# Fitting an antibody to a DUF1883 protein

An arginine on a loop was the most distinctive residue of this site, met at the start by an acid and two aromatic rings of an antibody Fv. The target was a DUF1883 domain-containing protein from Actinomycetes. All structures and binding effects here are computed estimates that only experiments could confirm.

Target sequence: MEHLYWDLGSFAGGAQFEVCLRGSTARVCLMDVEHYQAYLDGDEYEYHGGFWDVSPVVLEVPYDGYWYLVVDSNVRRISVEVAQIFD

Starting design: VH: EVQLVESGGGLVQPGGSLRLSCAASGFKLSNYWMNWVRQAPGKGLEWVGEIRKPGGETTTHYAESVKGRFTISRDDSKNSLYLQMNSLKTEDTAVYYCARDEILKSGNYYYKTITGPWGQGTTVTVSS VL: DIVMTQTPLSLSVTPGQPASISCKSSQSLVDSDGFTFLNWVLQKPGQSPQRLIYEASNRDSGVPDRFSGSGSGTDFTLKISRVEAEDVGVYYCMQSRELYTFGQGTKLEIK

This is the structural model for those sequences.
Amino acid sequence: MEHLYWDLGSFAGGAQFEVCLRGSTARVCLMDVEHYQAYLDGDEYEYHGGFWDVSPVVLEVPYDGYWYLVVDSNVRRISVEVAQIFD
Amino acid sequence: EVQLVESGGGLVQPGGSLRLSCAASGFKLSNYWMNWVRQAPGKGLEWVGEIRKPGGETTTHYAESVKGRFTISRDDSKNSLYLQMNSLKTEDTAVYYCARDEILKSGNYYYKTITGPWGQGTTVTVSS
Amino acid sequence: DIVMTQTPLSLSVTPGQPASISCKSSQSLVDSDGFTFLNWVLQKPGQSPQRLIYEASNRDSGVPDRFSGSGSGTDFTLKISRVEAEDVGVYYCMQSRELYTFGQGTKLEIK
Repeated sequence: MEHLYWDLGSFAGGAQFEVCLRGSTARVCLMDVEHYQAYLDGDEYEYHGGFWDVSPVVLEVPYDGYWYLVVDSNVRRISVEVAQIFD
Repeated sequence: EVQLVESGGGLVQPGGSLRLSCAASGFKLSNYWMNWVRQAPGKGLEWVGEIRKPGGETTTHYAESVKGRFTISRDDSKNSLYLQMNSLKTEDTAVYYCARDEILKSGNYYYKTITGPWGQGTTVTVSS
Repeated sequence: DIVMTQTPLSLSVTPGQPASISCKSSQSLVDSDGFTFLNWVLQKPGQSPQRLIYEASNRDSGVPDRFSGSGSGTDFTLKISRVEAEDVGVYYCMQSRELYTFGQGTKLEIK
């Protein structure tokens, strides 16, 4: 695979995901399907999130849609766990 | 149809310079870490160096035998990788390959290693 | 720097017989998560290198099941259960834990 991604699927705005990083910092981004495609194409894209040096990271889906989570890291190895937070 | 093609090899005198190219097709070079690996005549494989993805400062690493003499670069608009070789020695005589890293997964653990493709190689001969 | 040592450096095998290649690392290639940073690469005569085995024991796509890798820590083995003429070439172990280092290679020939 070229990058780390999770096909989350359809979620309403306000859904939350916890991302646990170990071994390195990373850019952790939520992208809707349109912006994820732009990311793959090397075009300009929008995302929600950013660079994190603290774990866990909690991200919130900003609006209803089909979502991907992307973890962008420029290191040889990293541990990444992604889970939806309920409640 | 993922391919890597090296070029720019040739005969050069000790102390000289040479620039190798590696043209990628079937994938975007900017999405991958890339490596140079060489093989001296009748000898084994030797890793030369790596260049990581662009994004902020580009990071390169080199084997001790070439550090300070060789520079890896990329031109993403041409989908190409380069190896600038300076202060060449007879020990640098080899076939030079470029090779791509990929992300592999084991559970929730992700790591990069050379998977290929490898190019077909370009020959550098350093001789008086 | 992690040193990789292969034995034997040359191996001559009758077709249909097994072959075994040993690789030892100067440091453990297993991390705290249990991942093993050991790979096997084959270079057939006149060809570019190709990966055979990753994570010590996983065959790459298209690699016949007569190839198997095993080992842990610092000691690893590549086995070919029945050598065929197409298996000739030089076999390298390669560590990927700290940058990359290849073993010296083991030349496999048919007798």

H: and L: mark the antibody's heavy and light chains, numbered sequentially along each, and residues without a prefix belong to the target. Each round began from the running best and was compared with it.

## Around the N74–R76 loop

Round 1 tried H:Y32N/H:W33H/L:D33A. H:Y32 had hydrogen-bonded to E2, H:W33 had covered N74, V75 and R76, and L:D33 had formed a salt bridge with R22. The variant was predicted to bind far worse. It had no reliable modelled placement, so contacts could not explain the loss.

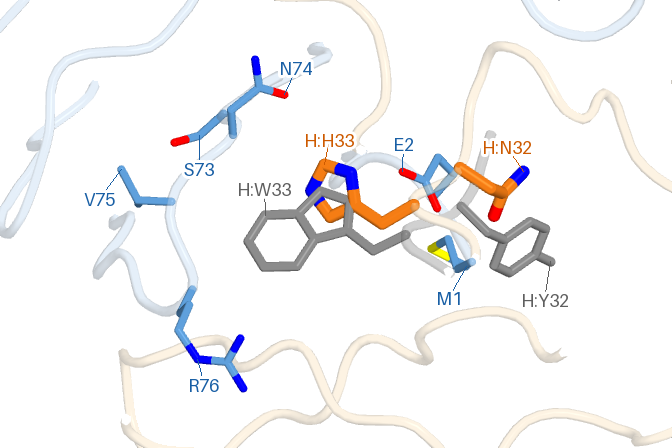
H:W33H and H:Y32N near E2 and N74–R76, with old side chains gray, new ones orange and target residues blue. The close-ups each come from a single predicted structure, whose polar contacts are dashed; only those that persist from model to model count as bonds in the text.

Round 2 made H:K28S/H:I103L/L:Y100R. H:K28 had bonded to the D41 backbone, H:I103 had rested against M1, H3 and L4, and L:Y100 had hydrogen-bonded to R76. This design underperformed badly in silico. Its position on the target was uncertain, though a new arginine beside R76 could have brought charge repulsion.

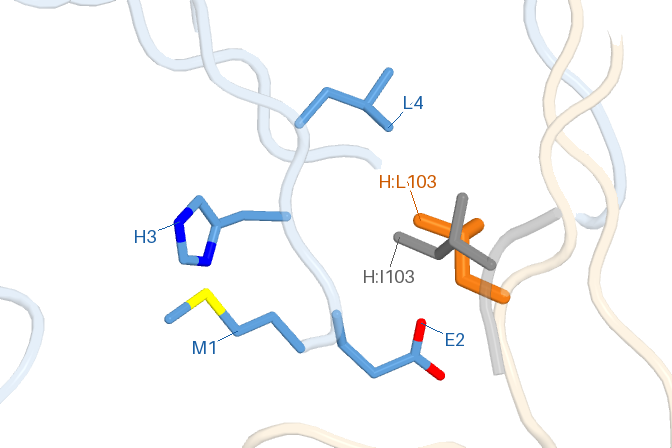
H:I103L beside target residues M1, E2, H3 and L4.

In round 3, H:W33D/H:E50W/H:Y110T replaced the tryptophan over the loop, the glutamate paired with R76, and a tyrosine lying against L4, W6 and V80. It came out far behind in the prediction, without a dependable complex. Removing two aromatic surfaces and a salt bridge was plausibly too much, but their separate costs were unknown.

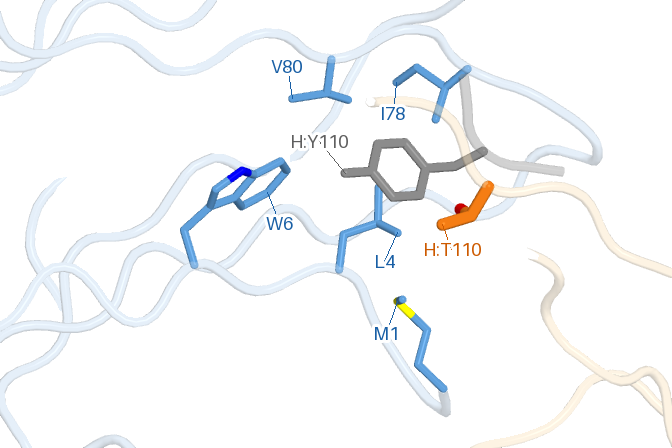
H:Y110T near L4, W6, I78 and V80, with the variant laid onto the earlier design's pose.

Round 4 combined H:W33D/L:D33Y/L:L99D, changing the same tryptophan, the partner of R22, and a leucine that only grazed R76. The set was expected to hurt binding severely, and no clear binding geometry emerged. Acids might seem suited to R76, but aspartate probably could not replace the broad face of an indole ring. The starting design remained the running best.

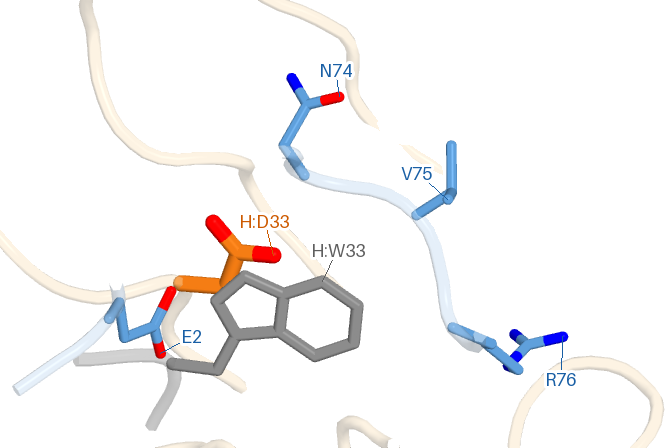
H:W33D beside E2, N74, V75 and R76.

## The heavy-chain CDR2 and its neighbours

Round 5 introduced H:G55F/H:E102D. The glycine had made no lasting contact, and the glutamate had only brushed M1. The pair outperformed the starting design in silico and became the running best. H:F55 lay against A26, R27, F51, D72, S73 and N74, while H:D102 hydrogen-bonded to the M1 backbone and, through its own backbone, to the like-charged E2. The ring probably helped by burying surface that glycine had left open, although this round alone could not separate the substitutions.

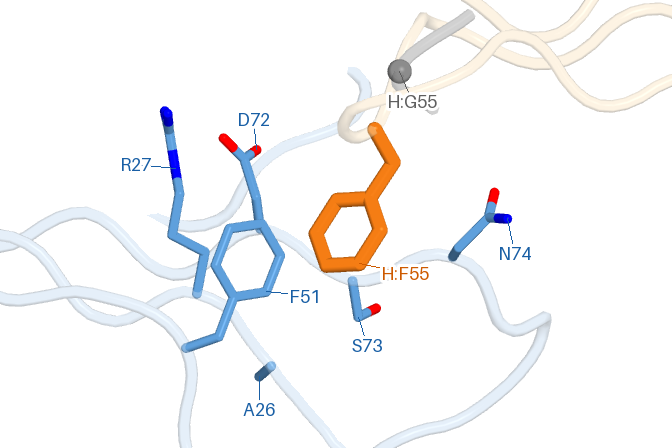
H:G55F among A26, R27, F51 and D72–N74.

Round 6 tested H:E50V/H:R52V. H:E50 had paired with R76, while H:R52 had bonded to the N74 backbone, close to the positive charge of R76. The change was predicted to impair binding greatly. H:V50 made no stable contact, and H:V52 scarcely reached E2. Any relief from repulsion was apparently outweighed by losing polar interactions that valine cannot make.

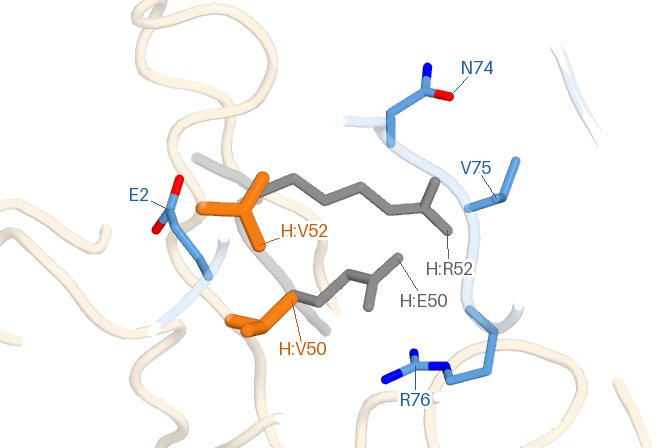
H:R52V and H:E50V near E2 and N74–R76.

Round 7, H:W33Y/H:E50Q/L:Y100Q, altered the acid and both rings that met R76. It was predicted to bind worse. H:Y33 touched E2 but no longer the loop, and neither glutamine held a contact. Glutamine can hydrogen-bond, but it lacks the negative charge or flat aromatic face that likely suited this arginine.

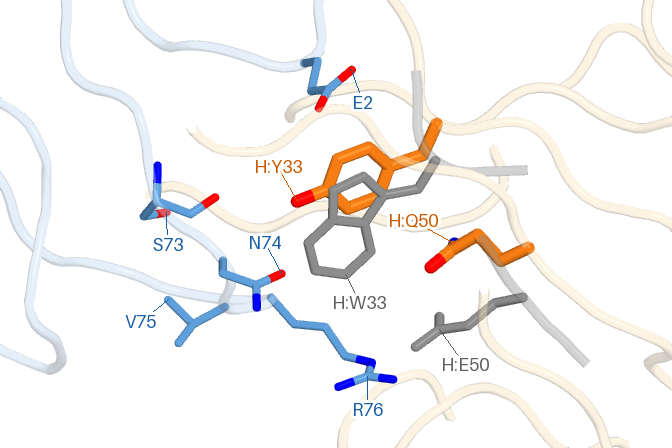
H:W33Y and H:E50Q beside E2 and S73–R76.

Round 8 made H:F55G alone, removing the ring from the patch around F51 while keeping H:D102. The variant came out behind in the prediction. Glycine made only a glancing contact with N74, and a salt bridge between H:D101 and R76 also disappeared. This isolated a contribution from phenylalanine, probably through burial and perhaps through steadying nearby contacts, and H:F55 stayed.

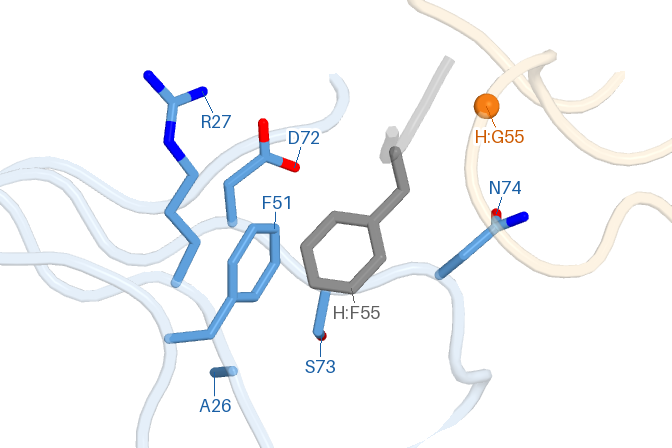
H:F55G near A26, R27, F51 and D72–N74.

## The R77–E81 strand and the target's N-terminus

Round 9 tried H:W33G/H:Y109K/L:L99P. H:W33 had covered E2 and the loop, H:Y109 had lain along R77 and S79, and L:L99 had skimmed R76. The design underperformed by a wide margin in silico and could not be placed reliably. Lost aromatic surface, a lysine near R77 and altered backbone flexibility were all possible causes.

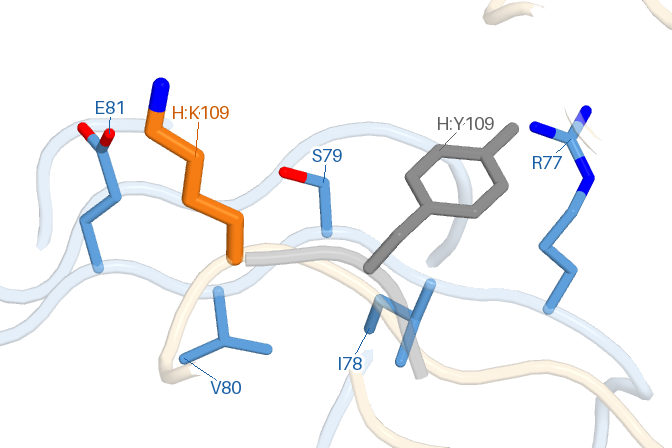
H:Y109K beside R77–E81, with the variant superimposed on the earlier design's pose.

Round 10 made H:N31R/H:D102R/H:N108F. H:N31 had shared a backbone hydrogen bond with E2, H:D102 had bonded to M1 and E2, and H:N108 to V80 and E81. These substitutions were expected to hurt binding. H:R31 reached M1 and the Y39 backbone, but H:R102 lost the aspartate's bonds. H:F108 kept the backbone bond to V80 and touched E81 without hydrogen-bonding to it. A disturbed grip on the N-terminus was one plausible explanation.

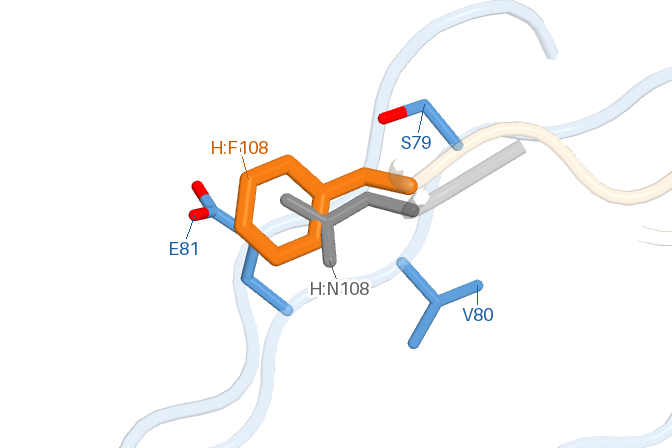
H:N108F next to S79, V80 and E81.

Round 11 brought H:K28R/H:N108H/L:S96G. The lysine had contacted D41, the asparagine had bonded to V80 and E81, and the serine had hardly reached R76. This combination was predicted to improve binding and became the running best. H:R28 and L:G96 behaved like their predecessors, H:H108 lost the hydrogen bond to E81, and H:I103 gained contact with M1. These small shifts did not clearly explain the gain, but they suggested that the E81 bond was dispensable.

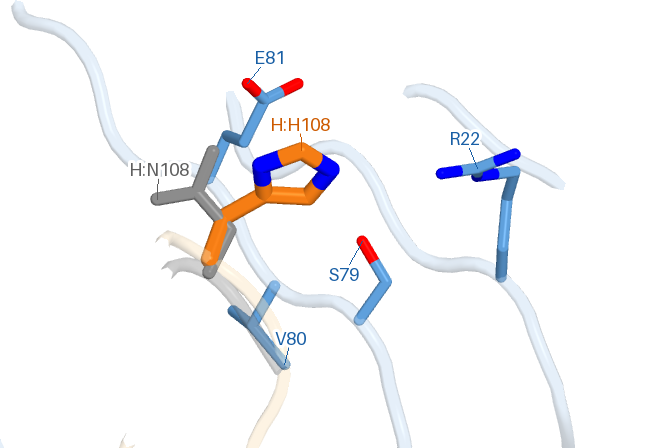
H:N108H near R22 and S79–E81.

Round 12 tested H:D101A/H:Y110H/L:F37Y. H:D101 had formed a salt bridge with R76, H:Y110 had touched L4 and V80 while pairing backbones with I78, and L:F37 had grazed R77. The variant was predicted to bind worse. Histidine preserved the tyrosine's contacts and L:Y37 settled against R77, but alanine could not pair with R76. That lost charge pair was the likeliest cause, though it was not tested alone.

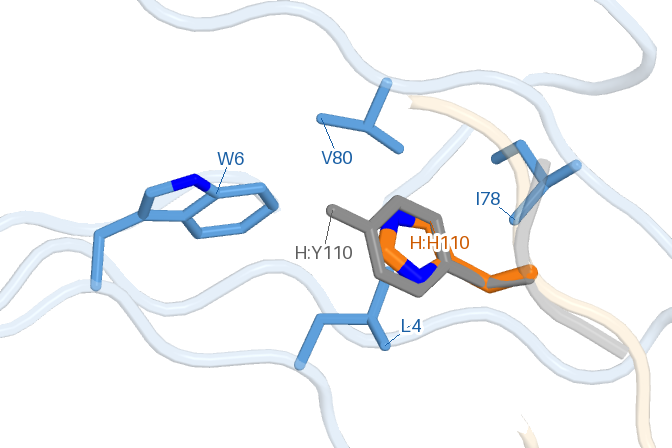
H:Y110H beside L4, W6, I78 and V80.

## The CDR1 loops of both chains

Round 13 combined H:N31Y/H:Y32Q/H:R52L. H:N31 had bonded to the backbones of E2 and L40, H:Y32 had leaned on M1 and E2, and H:R52 had bonded to the N74 backbone. The prediction put this design far behind. H:Y31 met H3, Y39 and L40, and H:Q32 bonded to the E2 backbone, but H:L52 only brushed N74. The new contacts apparently did not repay the hydrogen bonds lost.

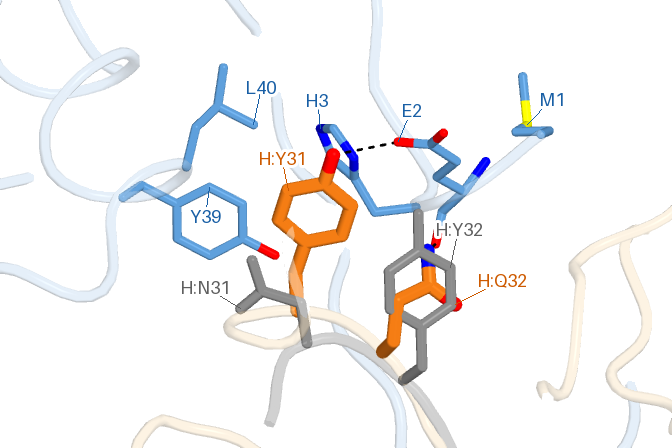
H:N31Y and H:Y32Q near M1, E2, H3, Y39 and L40.

Round 14 made L:S32D, at a serine with no persistent target contact. Predicted binding was about the same, and the substitution was not kept. Aspartate found no partner either, presumably leaving its charge in solvent.

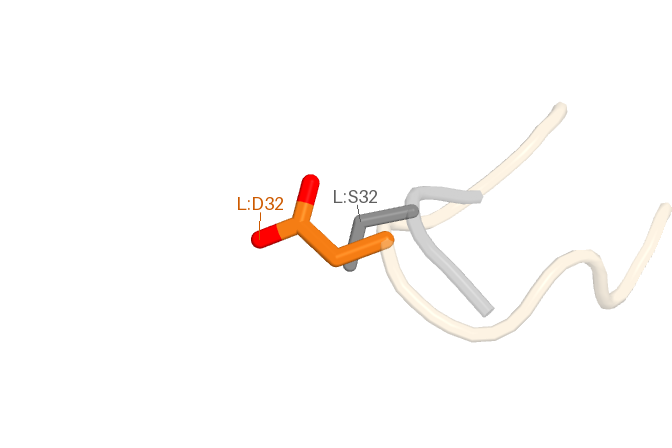
L:S32D, with no target residue close enough to be drawn.

Round 15 made H:Y32T, replacing the ring that rested on M1 and E2. It came out ahead in the prediction and was carried forward. Threonine retained contact with E2 alone. Nearby, H:R28 exchanged its bond to the D41 backbone for a salt bridge with that residue and touched L40, while H:N31 traded a bond to the E2 backbone for one to the Y39 backbone. The compact, branched side chain may have let the loop settle differently. Earlier asparagine and glutamine variants here had carried other substitutions, so they gave no clean test of size.

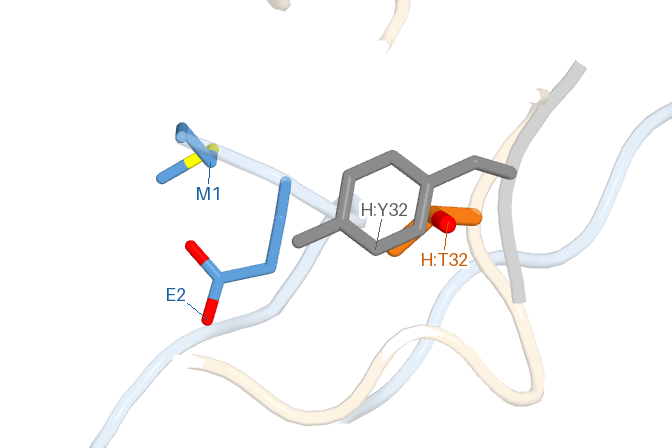
H:Y32T beside M1 and E2.

## Between R22 and R77

Round 16 tried H:Y109W/H:Y111E/L:G96S. H:Y109 had rested on R77 and S79, H:Y111 on R77, and L:G96 had lain at the fringe of R76. The variant outperformed the running best in silico and replaced it. H:W109 spread across R22, G23, R77, I78 and S79. H:E111 only skimmed R76 and R77, the restored serine stayed marginal, and L:D31 and L:D33 lost salt bridges with R77. The larger ring's coverage was a likely source of the gain, although no variant isolated it.

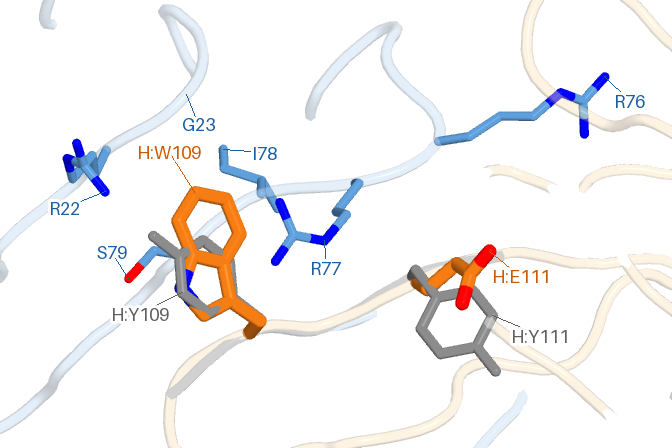
H:Y109W and H:Y111E near R22, G23 and R76–S79.

## The whole interface

The design from round 16 was the best overall, predicted to bind far better than the start, with a confidently modelled interface. It carried H:K28R/H:Y32T/H:G55F/H:E102D/H:N108H/H:Y109W/H:Y111E.

Final design: VH: EVQLVESGGGLVQPGGSLRLSCAASGFRLSNTWMNWVRQAPGKGLEWVGEIRKPFGETTTHYAESVKGRFTISRDDSKNSLYLQMNSLKTEDTAVYYCARDDILKSGHWYEKTITGPWGQGTTVTVSS VL: DIVMTQTPLSLSVTPGQPASISCKSSQSLVDSDGFTFLNWVLQKPGQSPQRLIYEASNRDSGVPDRFSGSGSGTDFTLKISRVEAEDVGVYYCMQSRELYTFGQGTKLEIK

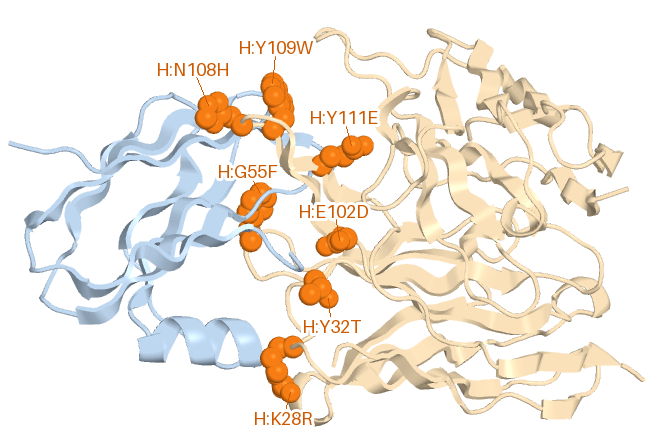
The final complex, with the target pale blue, the binder pale orange and side chains that differ from the start as orange spheres.

The predictions favored surrounding R76 with acids at H:E50 and H:D101 and aromatic rings at H:W33 and L:Y100, with H:R52 hydrogen-bonding to N74. They also favored a heavy-chain CDR3 that paired backbones with the target through H:I103, H:H108, H:Y110 and H:K112, while laying hydrophobic side chains against M1, L4, W6 and V80. The clearest individual preferences were phenylalanine at H:55, covering the F51 patch, and threonine at H:32, beside E2. Tryptophan at H:109 and arginine at H:28 were supported only in combination.

The changes to avoid were those that stripped rings, acids or hydrogen bonds from around the N74–R76 loop. Every variant that replaced H:W33, H:E50, H:R52, H:D101 or L:Y100 was predicted to bind worse, although each carried other substitutions too.